The starting design is a nanobody directed at the YopX protein domain-containing protein from Bacillus. Every structure and binding outcome here is a computed prediction, with no laboratory measurement behind it. Residues are numbered sequentially along each chain, not by an antibody scheme.

Target: MIKFNYFDEESNRMVSWSELCSNENFEIRAFEDGLFLFDMSRRDECGYEYEMKGTFYLFSGKKDMHNREIYDGHLMHVKGHSVPFIVTLQEGSFMLEAKDNTLSMALSPYQSDEIEIAGDIYQLV

Starting design: DVQLQESGGGLVQAGGSLRLSCAASGSIASFVNKGWWRQAPGKEREFVARIVYGGKIELADSVKGRFTISIDSAENTLALQMNRLKPEDTAVYYCFAADELTYWGQGTQVTVSS

Predicted structure:
């Protein structure tokens, strides 16, 4: 299933897939150079439709030990490793990158009971 | 536990520049998110700038074009270069660094006089 979260730089908030779908003012548009999110309730300073500033983070298709959906940009505890890992999407594959850059592993082989979401790269400060 | 200490604050005239530094007891580069927030008297704290995992830099709209955030690997510090300062930039500036937990510095006062 293809779905994603969106980090909104202006509000400093991760917008969930559920909110992206339920907010009638949000409109996702596909262009040749990628996906963009628009807030149809606003206009930019030139009177054009308001393009939001942020980044999309894809759903990995996997869940953690608490049945939570794992997304690109999540911070993970991985069984057998003392350092946290970051979920990244690289060359079509979801990877676990150790935050100290010592190790890169595929996400796909891990069972749900071996991985736990510990936050995300923004830590919502 | 990680300790963060800000320096470089002070009094500066409008239009002037300051460079804030944040020293960390651990490697600042290893945190997935690090940056600066500020809090003016009687106001809520406000995001200023961050470096996110992968090197992505994000700046508040109010400081874009005037502030630059960087890491000095040799000094193991996070820096905030503040140019064309305005009285509205007057605040206590806090360094943060985050991974599983978020660590905050004690803050440094920046005062911009008109």
């Amino acid at each position: 299933m293809i779905k994603f979260n969106y980090f909104d730089e202006e509000s400093n908030r991760m917008v969930s897939w559920s909110e992206l779908c339920s907010n009638e003012n949000f409109e996702i548009r596909a262009f040749e150079d990628g996906l963009f999110l628009f807030d149809m309730s606003r206009r930019d300073e030139c009177g054009y439709e308001y393009e939001m500033k942020g980044t999309f983070y894809l759903f990995s298709g996997k869940k953690d030990m608490h049945n939570r959906e794992i997304y690109d940009g999540h911070l993970m505890h991985v069984k057998g490793h003392s350092v946290p890992f970051i979920v990244t999407l690289q060359e079509g594959s979801f990877m676990l990158e150790a935050k100290d850059n010592t190790l890169s592993m595929a996400l796909s082989p891990y069972q749900s009971d071996e991985i736990e979401i510990a936050g995300d790269i923004y830590q919502l400060v | 536990d990680v300790q963060l200490q800000e320096s470089g604050g002070g009094l500066v005239q409008a239009g002037g520049s300051l460079r804030l530094s944040c020293a960390a007891s651990g490697s600042i580069a290893s945190f997935v998110n690090k940056g600066w927030w500020r809090q003016a008297p009687g106001k809520e704290r406000e995001f200023v700038a961050r470096i996110v995992y992968g090197g992505k830099i994000e700046l508040a709209d109010s400081v874009k074009g005037r502030f630059t955030i960087s890491i000095d690997s040799a000094e193991n510090t996070l820096a905030l270069q503040m140019n064309r300062l305005k009285p509205e930039d007057t605040a206590v500036y806090y360094c943060f660094a985050a991974d599983e937990l978020t660590y905050w510095g004690q803050g440094t006062q920046v005062t911009v006089s008109s």

From CDR1, the binder's Val32 rests on target Ile86 and Ile121, and its Asn33 hydrogen-bonds to the backbone of target Ile121 and Tyr122. From CDR2, Tyr53 covers target Ile86, Thr88 and Ile121, while Arg50 and Glu58 face the region around target Phe7, Glu9 and Tyr122. CDR3 reaches target His77, Lys99 and Gln123, and the framework's Trp37 and Trp104 meet target Val125. Each step edits the working design, meaning the best so far, and is compared with it.

Problem 1. In the model, does Ser30Pro + Glu100Tyr tighten or loosen the complex?

Solution. It is predicted to loosen it greatly. In the binder, Ser30 only grazes target Lys99, whereas Glu100 hydrogen-bonds to target His77 and lies against Leu75 and Pro84. The variant has no reliable placement, so neither edit can be singled out.

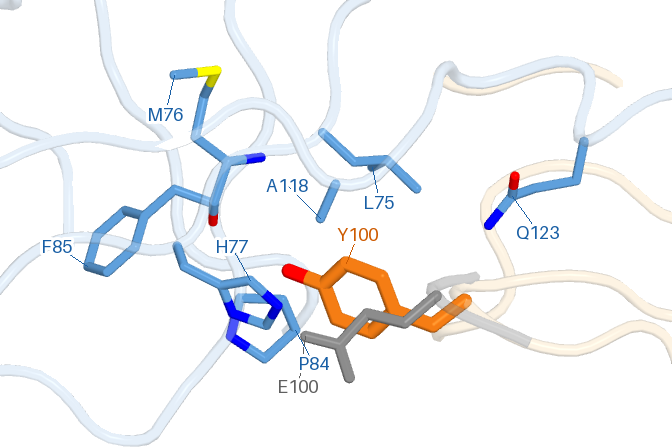
Glu100Tyr near target Leu75, His77 and Pro84, with the old side chain gray, the new one orange and target residues blue. Only one of the repeated predictions is pictured each time, with dashes for its possible hydrogen bonds; the text counts only contacts that most of the models share.

Problem 2. True or false: the Phe96Lys + Glu100Ser variant and the working design are predicted to bind about equally.

Solution. False; modelled binding is far worse, with no dependable pose. Lysine puts a charge where CDR3's Phe96 meets the hydrophobic target Val125, and serine may be too short to reach target His77. Either could be responsible.

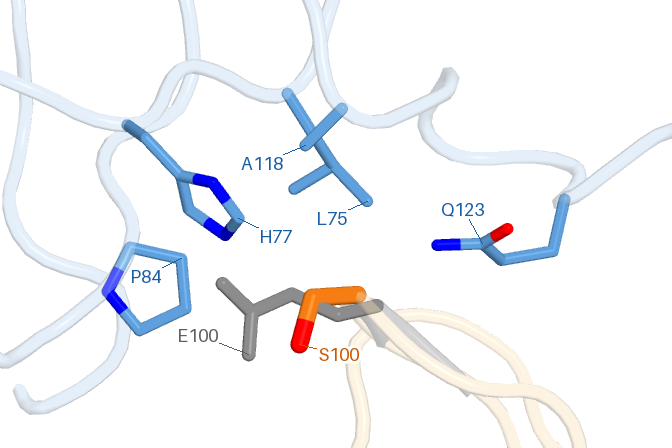
Glu100Ser beside target His77, Pro84 and Gln123.

Problem 3. Does Gly54Pro + Glu58Arg improve complementarity at the interface?

Solution. Yes, predicted binding improves. The binder's Glu58 sits near the like charge of target Glu9. Arg58 forms a salt bridge there instead, as does binder Arg50, though position 58 loses its hydrogen bond to target Tyr122. Position 54 has no lasting contact either way. Charge reversal is the likelier cause, but proline could help by stiffening CDR2. Both edits are carried forward.

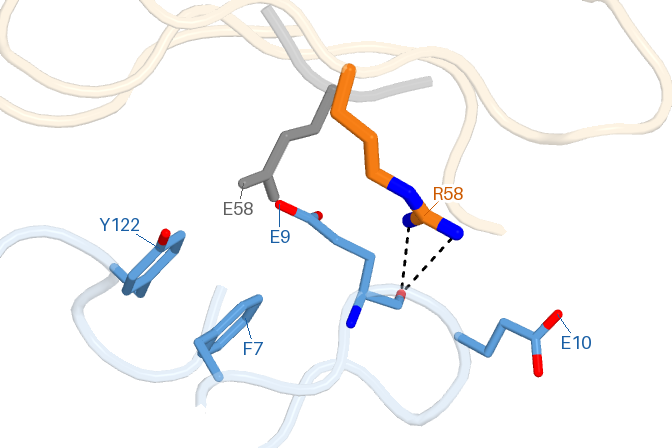
Glu58Arg with target Phe7, Glu9 and Tyr122.

Problem 4. How would binding shift if the binder took on Arg50Ala?

Solution. It would probably strengthen a great deal, and the edit is kept. Arg50 touches target Phe7 and Tyr122, pairs with Glu9, and hydrogen-bonds to Asn12 and the Val125 backbone; alanine does none of this. However, binder Lys56 now pairs with target Glu9, binder Trp37 reaches target Asn12, and binder Ser30 gains a backbone hydrogen bond to target Lys99. Perhaps the long, positive Arg50 crowds its neighbours, and removing it lets the interface settle.

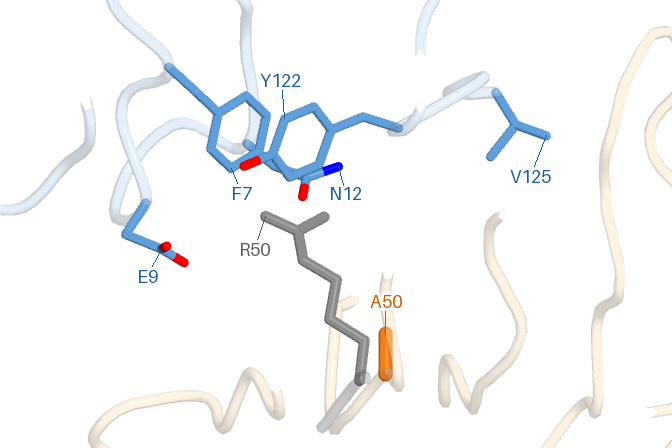
Arg50Ala facing target Phe7, Glu9, Asn12 and Tyr122.

Problem 5. Does Val32Tyr + Tyr53Leu make the association less stable?

Solution. Yes, far less stable in the model, which cannot place the binder with confidence. Both original residues cover the hydrophobic target Ile86 and Ile121. Enlarging one while shrinking the other may spoil that shared fit.

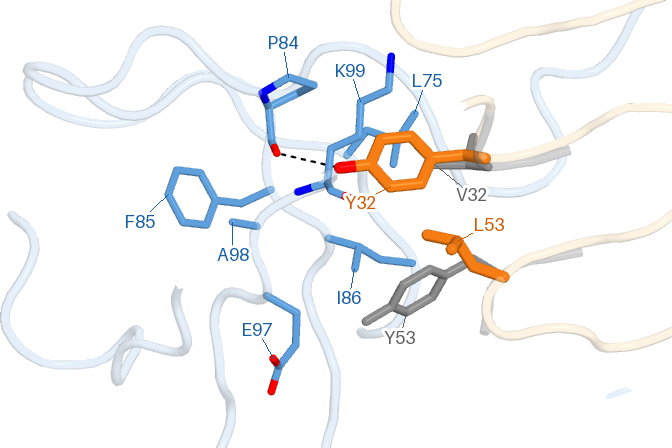
Val32Tyr + Tyr53Leu near target Leu75, Ile86 and Lys99.

Problem 6. What is the binding verdict on Val32His?

Solution. Unfavorable: predicted binding is weaker. Histidine keeps target Ile121 and reaches Leu75 but leaves Ile86. A polar ring probably suits these aliphatic side chains less well than valine does.

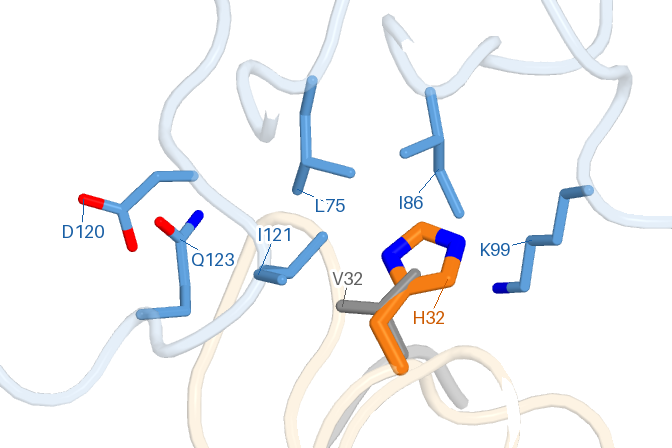
Val32His among target Leu75, Ile86 and Ile121.

Problem 7. Does Tyr53Asp tighten or loosen the modelled complex?

Solution. It loosens it sharply in the prediction. Tyrosine spreads across target Ile86, Thr88 and Ile121, while aspartate only brushes the isoleucines. The likely cost is losing a broad ring and bringing a charge to a nonpolar surface.

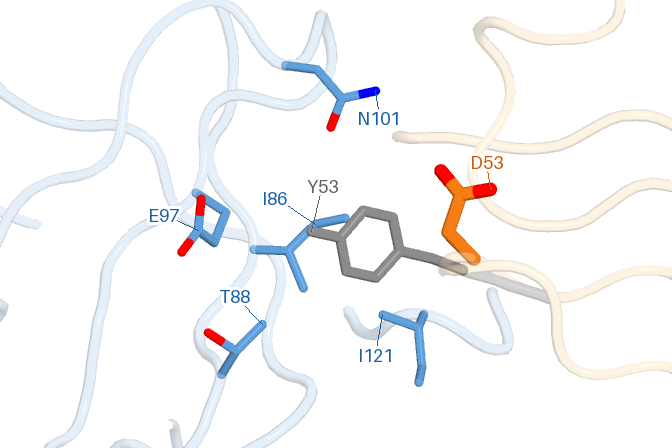
Tyr53Asp over target Ile86, Thr88 and Ile121.

Problem 8. True or false: Tyr53Phe + Glu100Arg leaves predicted binding about equal.

Solution. False; the variant is expected to bind far worse. Phenylalanine keeps target Ile86 and Thr88 but trades Ile121 for Glu97. Arginine gives up target His77 and Pro84, making only a backbone hydrogen bond to Gln123. The binder's Val32 also leaves target Ile121. With both edits present, the value of tyrosine's hydroxyl stays unresolved.

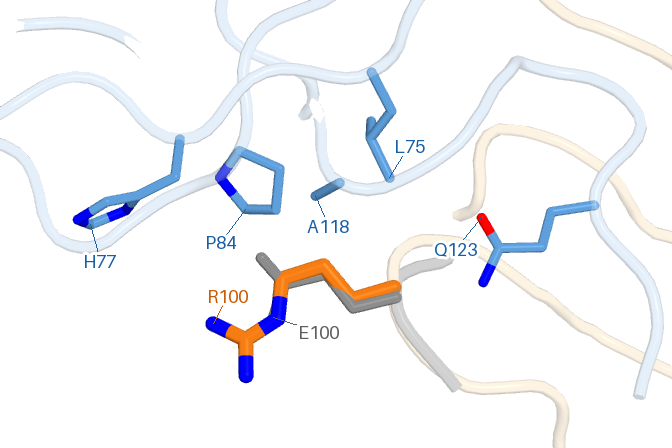
Glu100Arg beside target His77, Pro84 and Gln123.

Problem 9. Does Arg58Pro improve the fit between the proteins?

Solution. No, computed binding worsens greatly. In the working design, Arg58 lies against target Phe7 and Tyr122, pairs with Glu9 and hydrogen-bonds to Asn12. Proline still touches Phe7 and Glu9 but offers neither charge nor a hydrogen-bond donor, which probably explains the drop. It may also strain the binder's backbone.

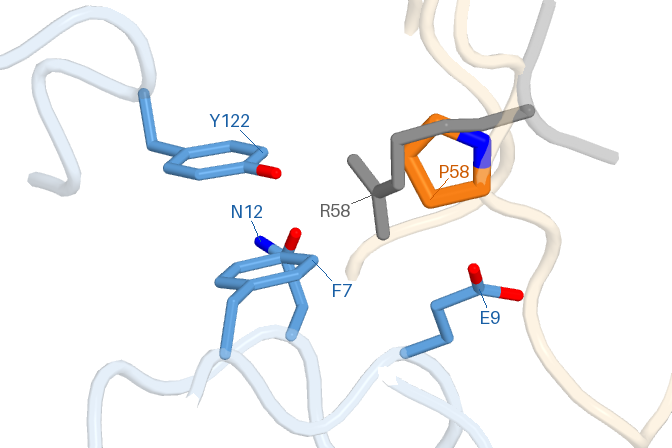
Arg58Pro with target Phe7, Glu9, Asn12 and Tyr122.

Problem 10. How would binding shift with Ala98Val?

Solution. It would likely weaken, according to the model. Valine presses on target Gln123, which alanine only skims. Meanwhile binder Asn33 shifts its hydrogen bond from the backbone of target Tyr122 to that of Ile121, and binder Tyr53 loses target Ile121. Added bulk in CDR3 seems to displace more useful contacts.

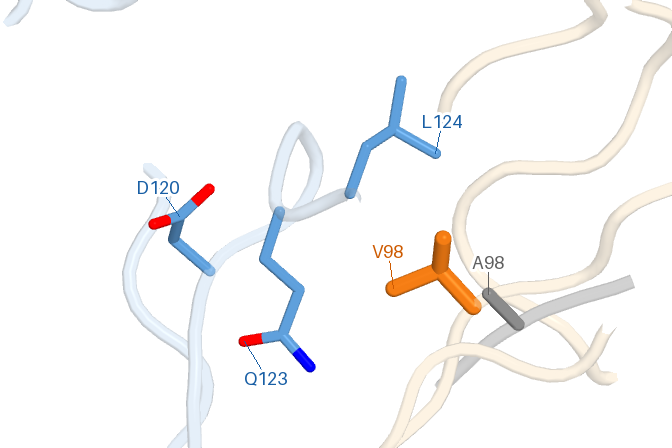
Ala98Val near target Gln123 and Leu124.

Problem 11. Does Asn33Ser + Arg58Val destabilize the association?

Solution. Yes, predicted stability falls steeply. Serine loses asparagine's hydrogen bond to the target Tyr122 backbone, and valine loses arginine's bonds to target Glu9 and Asn12. Both shorter side chains make only glancing contact. Step 9 suggests that losing Arg58 could suffice, so the serine's share is unknown.

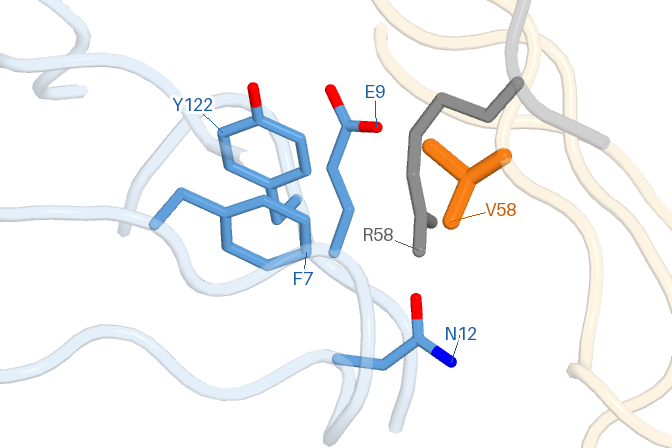
Arg58Val facing target Phe7, Glu9, Asn12 and Tyr122.

Problem 12. What is the verdict on Asp99Asn?

Solution. Unfavorable: modelled binding weakens. Asparagine still touches target Lys99, but aspartate's salt bridge to it is gone, as is the backbone hydrogen bond to target Gln123. Since the two side chains are similar in shape, the negative charge appears to matter.

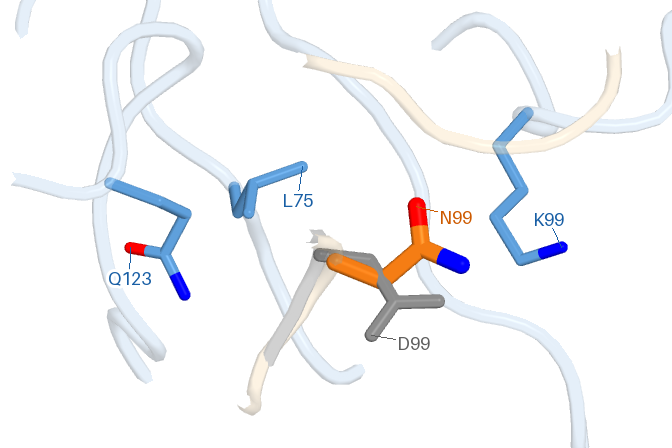
Asp99Asn next to target Lys99 and Gln123.

Problem 13. In the model, does Lys56Glu tighten or loosen the complex?

Solution. The predicted complex is looser. Lysine pairs with target Glu9 and hydrogen-bonds to Thr55. Glutamate loses both and sets a negative charge near Glu9, while binder Arg58 fits less closely against target Glu9 and Tyr122. Repulsion is the probable cause.

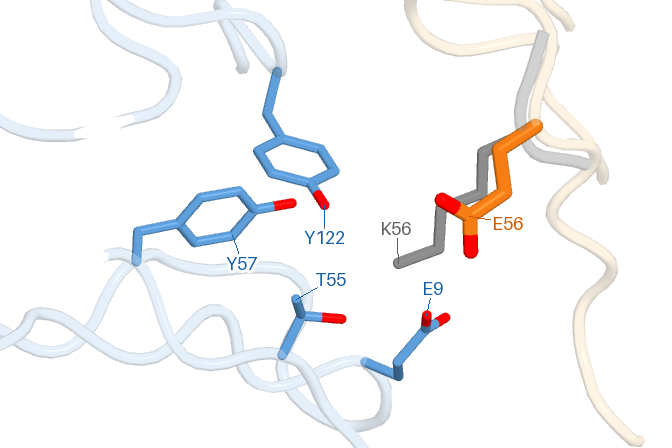
Lys56Glu near target Glu9, Thr55 and Tyr122.

Problem 14. True or false: the Val32Leu variant and the working design are predicted to bind about equally.

Solution. False; modelled binding is better, and Leu32 joins the working design. Leucine retains target Ile86 and Ile121 and extends to Leu75 and Lys99. Despite some losses elsewhere, such as binder Glu100 leaving target Pro84, the longer nonpolar side chain seems to fill this patch more completely.

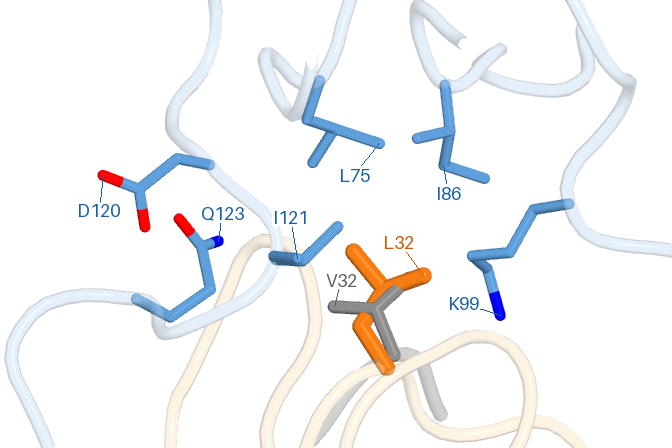
Val32Leu among target Leu75, Ile86, Lys99 and Ile121.

Problem 15. Does Leu32Trp + Tyr53Gln improve complementarity?

Solution. No, predicted binding is far worse. Tryptophan touches the same target residues as leucine, but glutamine keeps only target Ile86, and binder Asn33 slips off target Tyr122. The lost tyrosine ring, tryptophan's bulk or both could be at fault.

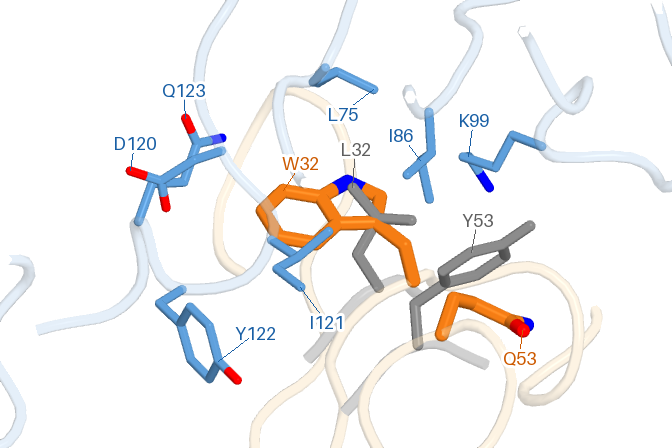
Leu32Trp + Tyr53Gln with target Leu75, Ile86, Ile121 and Tyr122.

Problem 16. With Leu32 in place, how would Tyr53Asp shift binding?

Solution. It is expected to weaken drastically, and no trustworthy pose emerges. The binder's leucine apparently cannot make up for removing the ring from target Ile86, Thr88 and Ile121.

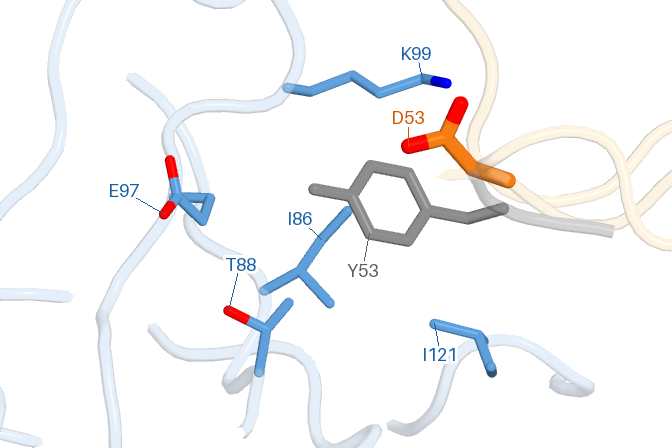
Tyr53Asp near target Ile86, Thr88 and Ile121.

Problem 17. Does Leu101Gly make the association less stable?

Solution. No, computed stability is about the same, and the working design keeps leucine. This CDR3 residue only brushes target Gln123, and glycine makes no persistent contact, so there seems little to lose.

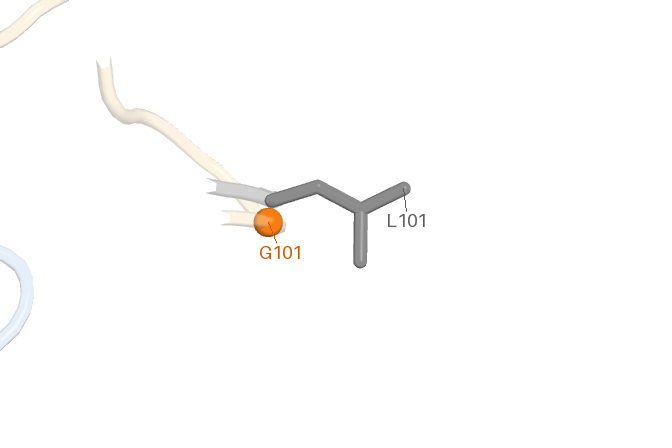
Leu101Gly, with no target residue close enough to be drawn.

Problem 18. What is the verdict on Tyr53Ile?

Solution. Unfavorable: predicted binding is weaker. Isoleucine holds target Ile86 and Ile121 but misses Thr88. The penalty is smaller than with aspartate, suggesting that nonpolar character supplies part of tyrosine's value and the ring's reach supplies more.

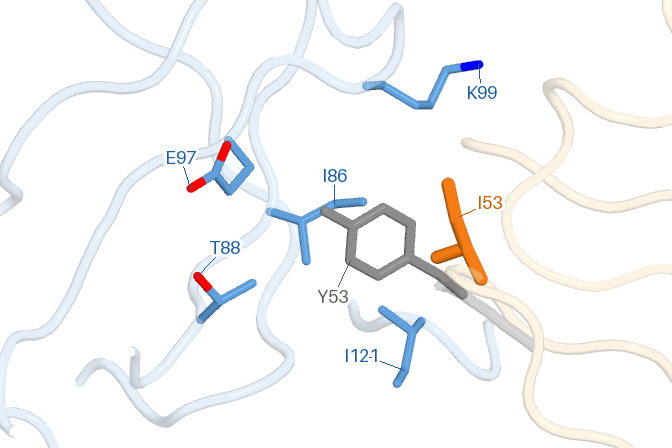
Tyr53Ile over target Ile86, Thr88 and Ile121.

The best design overall comes from step 14 and carries Val32Leu + Arg50Ala + Gly54Pro + Glu58Arg. It is predicted to bind far better than the start, with a confidently modelled interface.

Final design: DVQLQESGGGLVQAGGSLRLSCAASGSIASFLNKGWWRQAPGKEREFVAAIVYPGKIRLADSVKGRFTISIDSAENTLALQMNRLKPEDTAVYYCFAADELTYWGQGTQVTVSS

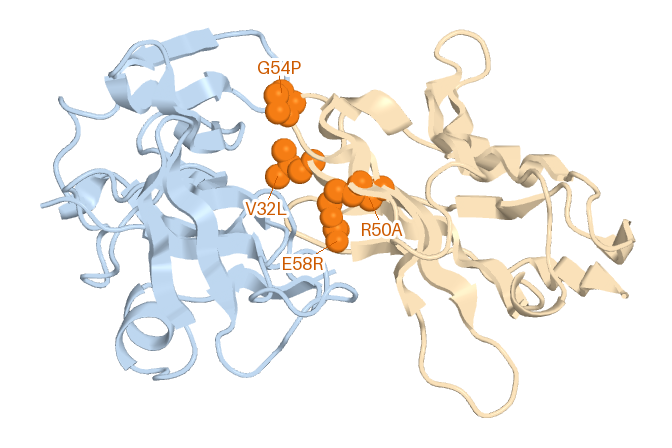
The whole final complex, with the target pale blue, the binder pale orange and the side chains that differ from the start as orange spheres.

The predictions favor a binder that covers the target's Leu75, Ile86, Thr88 and Ile121 with a medium-sized aliphatic residue at 32, leucine being the best tried, and a broad aromatic one, tyrosine, at 53. Around target Glu9 they favor positive charge at binder positions 56 and 58, with a small alanine at 50. Opposite target Lys99 they favor aspartate at binder position 99, with alanine beside it at 98.

The binder's Asn33 against target Tyr122, Glu100 against target His77 and Phe96 against target Val125 look worth retaining, although none is edited alone. The predictions argue against acids near target Glu9, polar or charged side chains on the hydrophobic patch, proline at binder position 58, and extra bulk at binder positions 50 and 98, even when that bulk makes contacts of its own.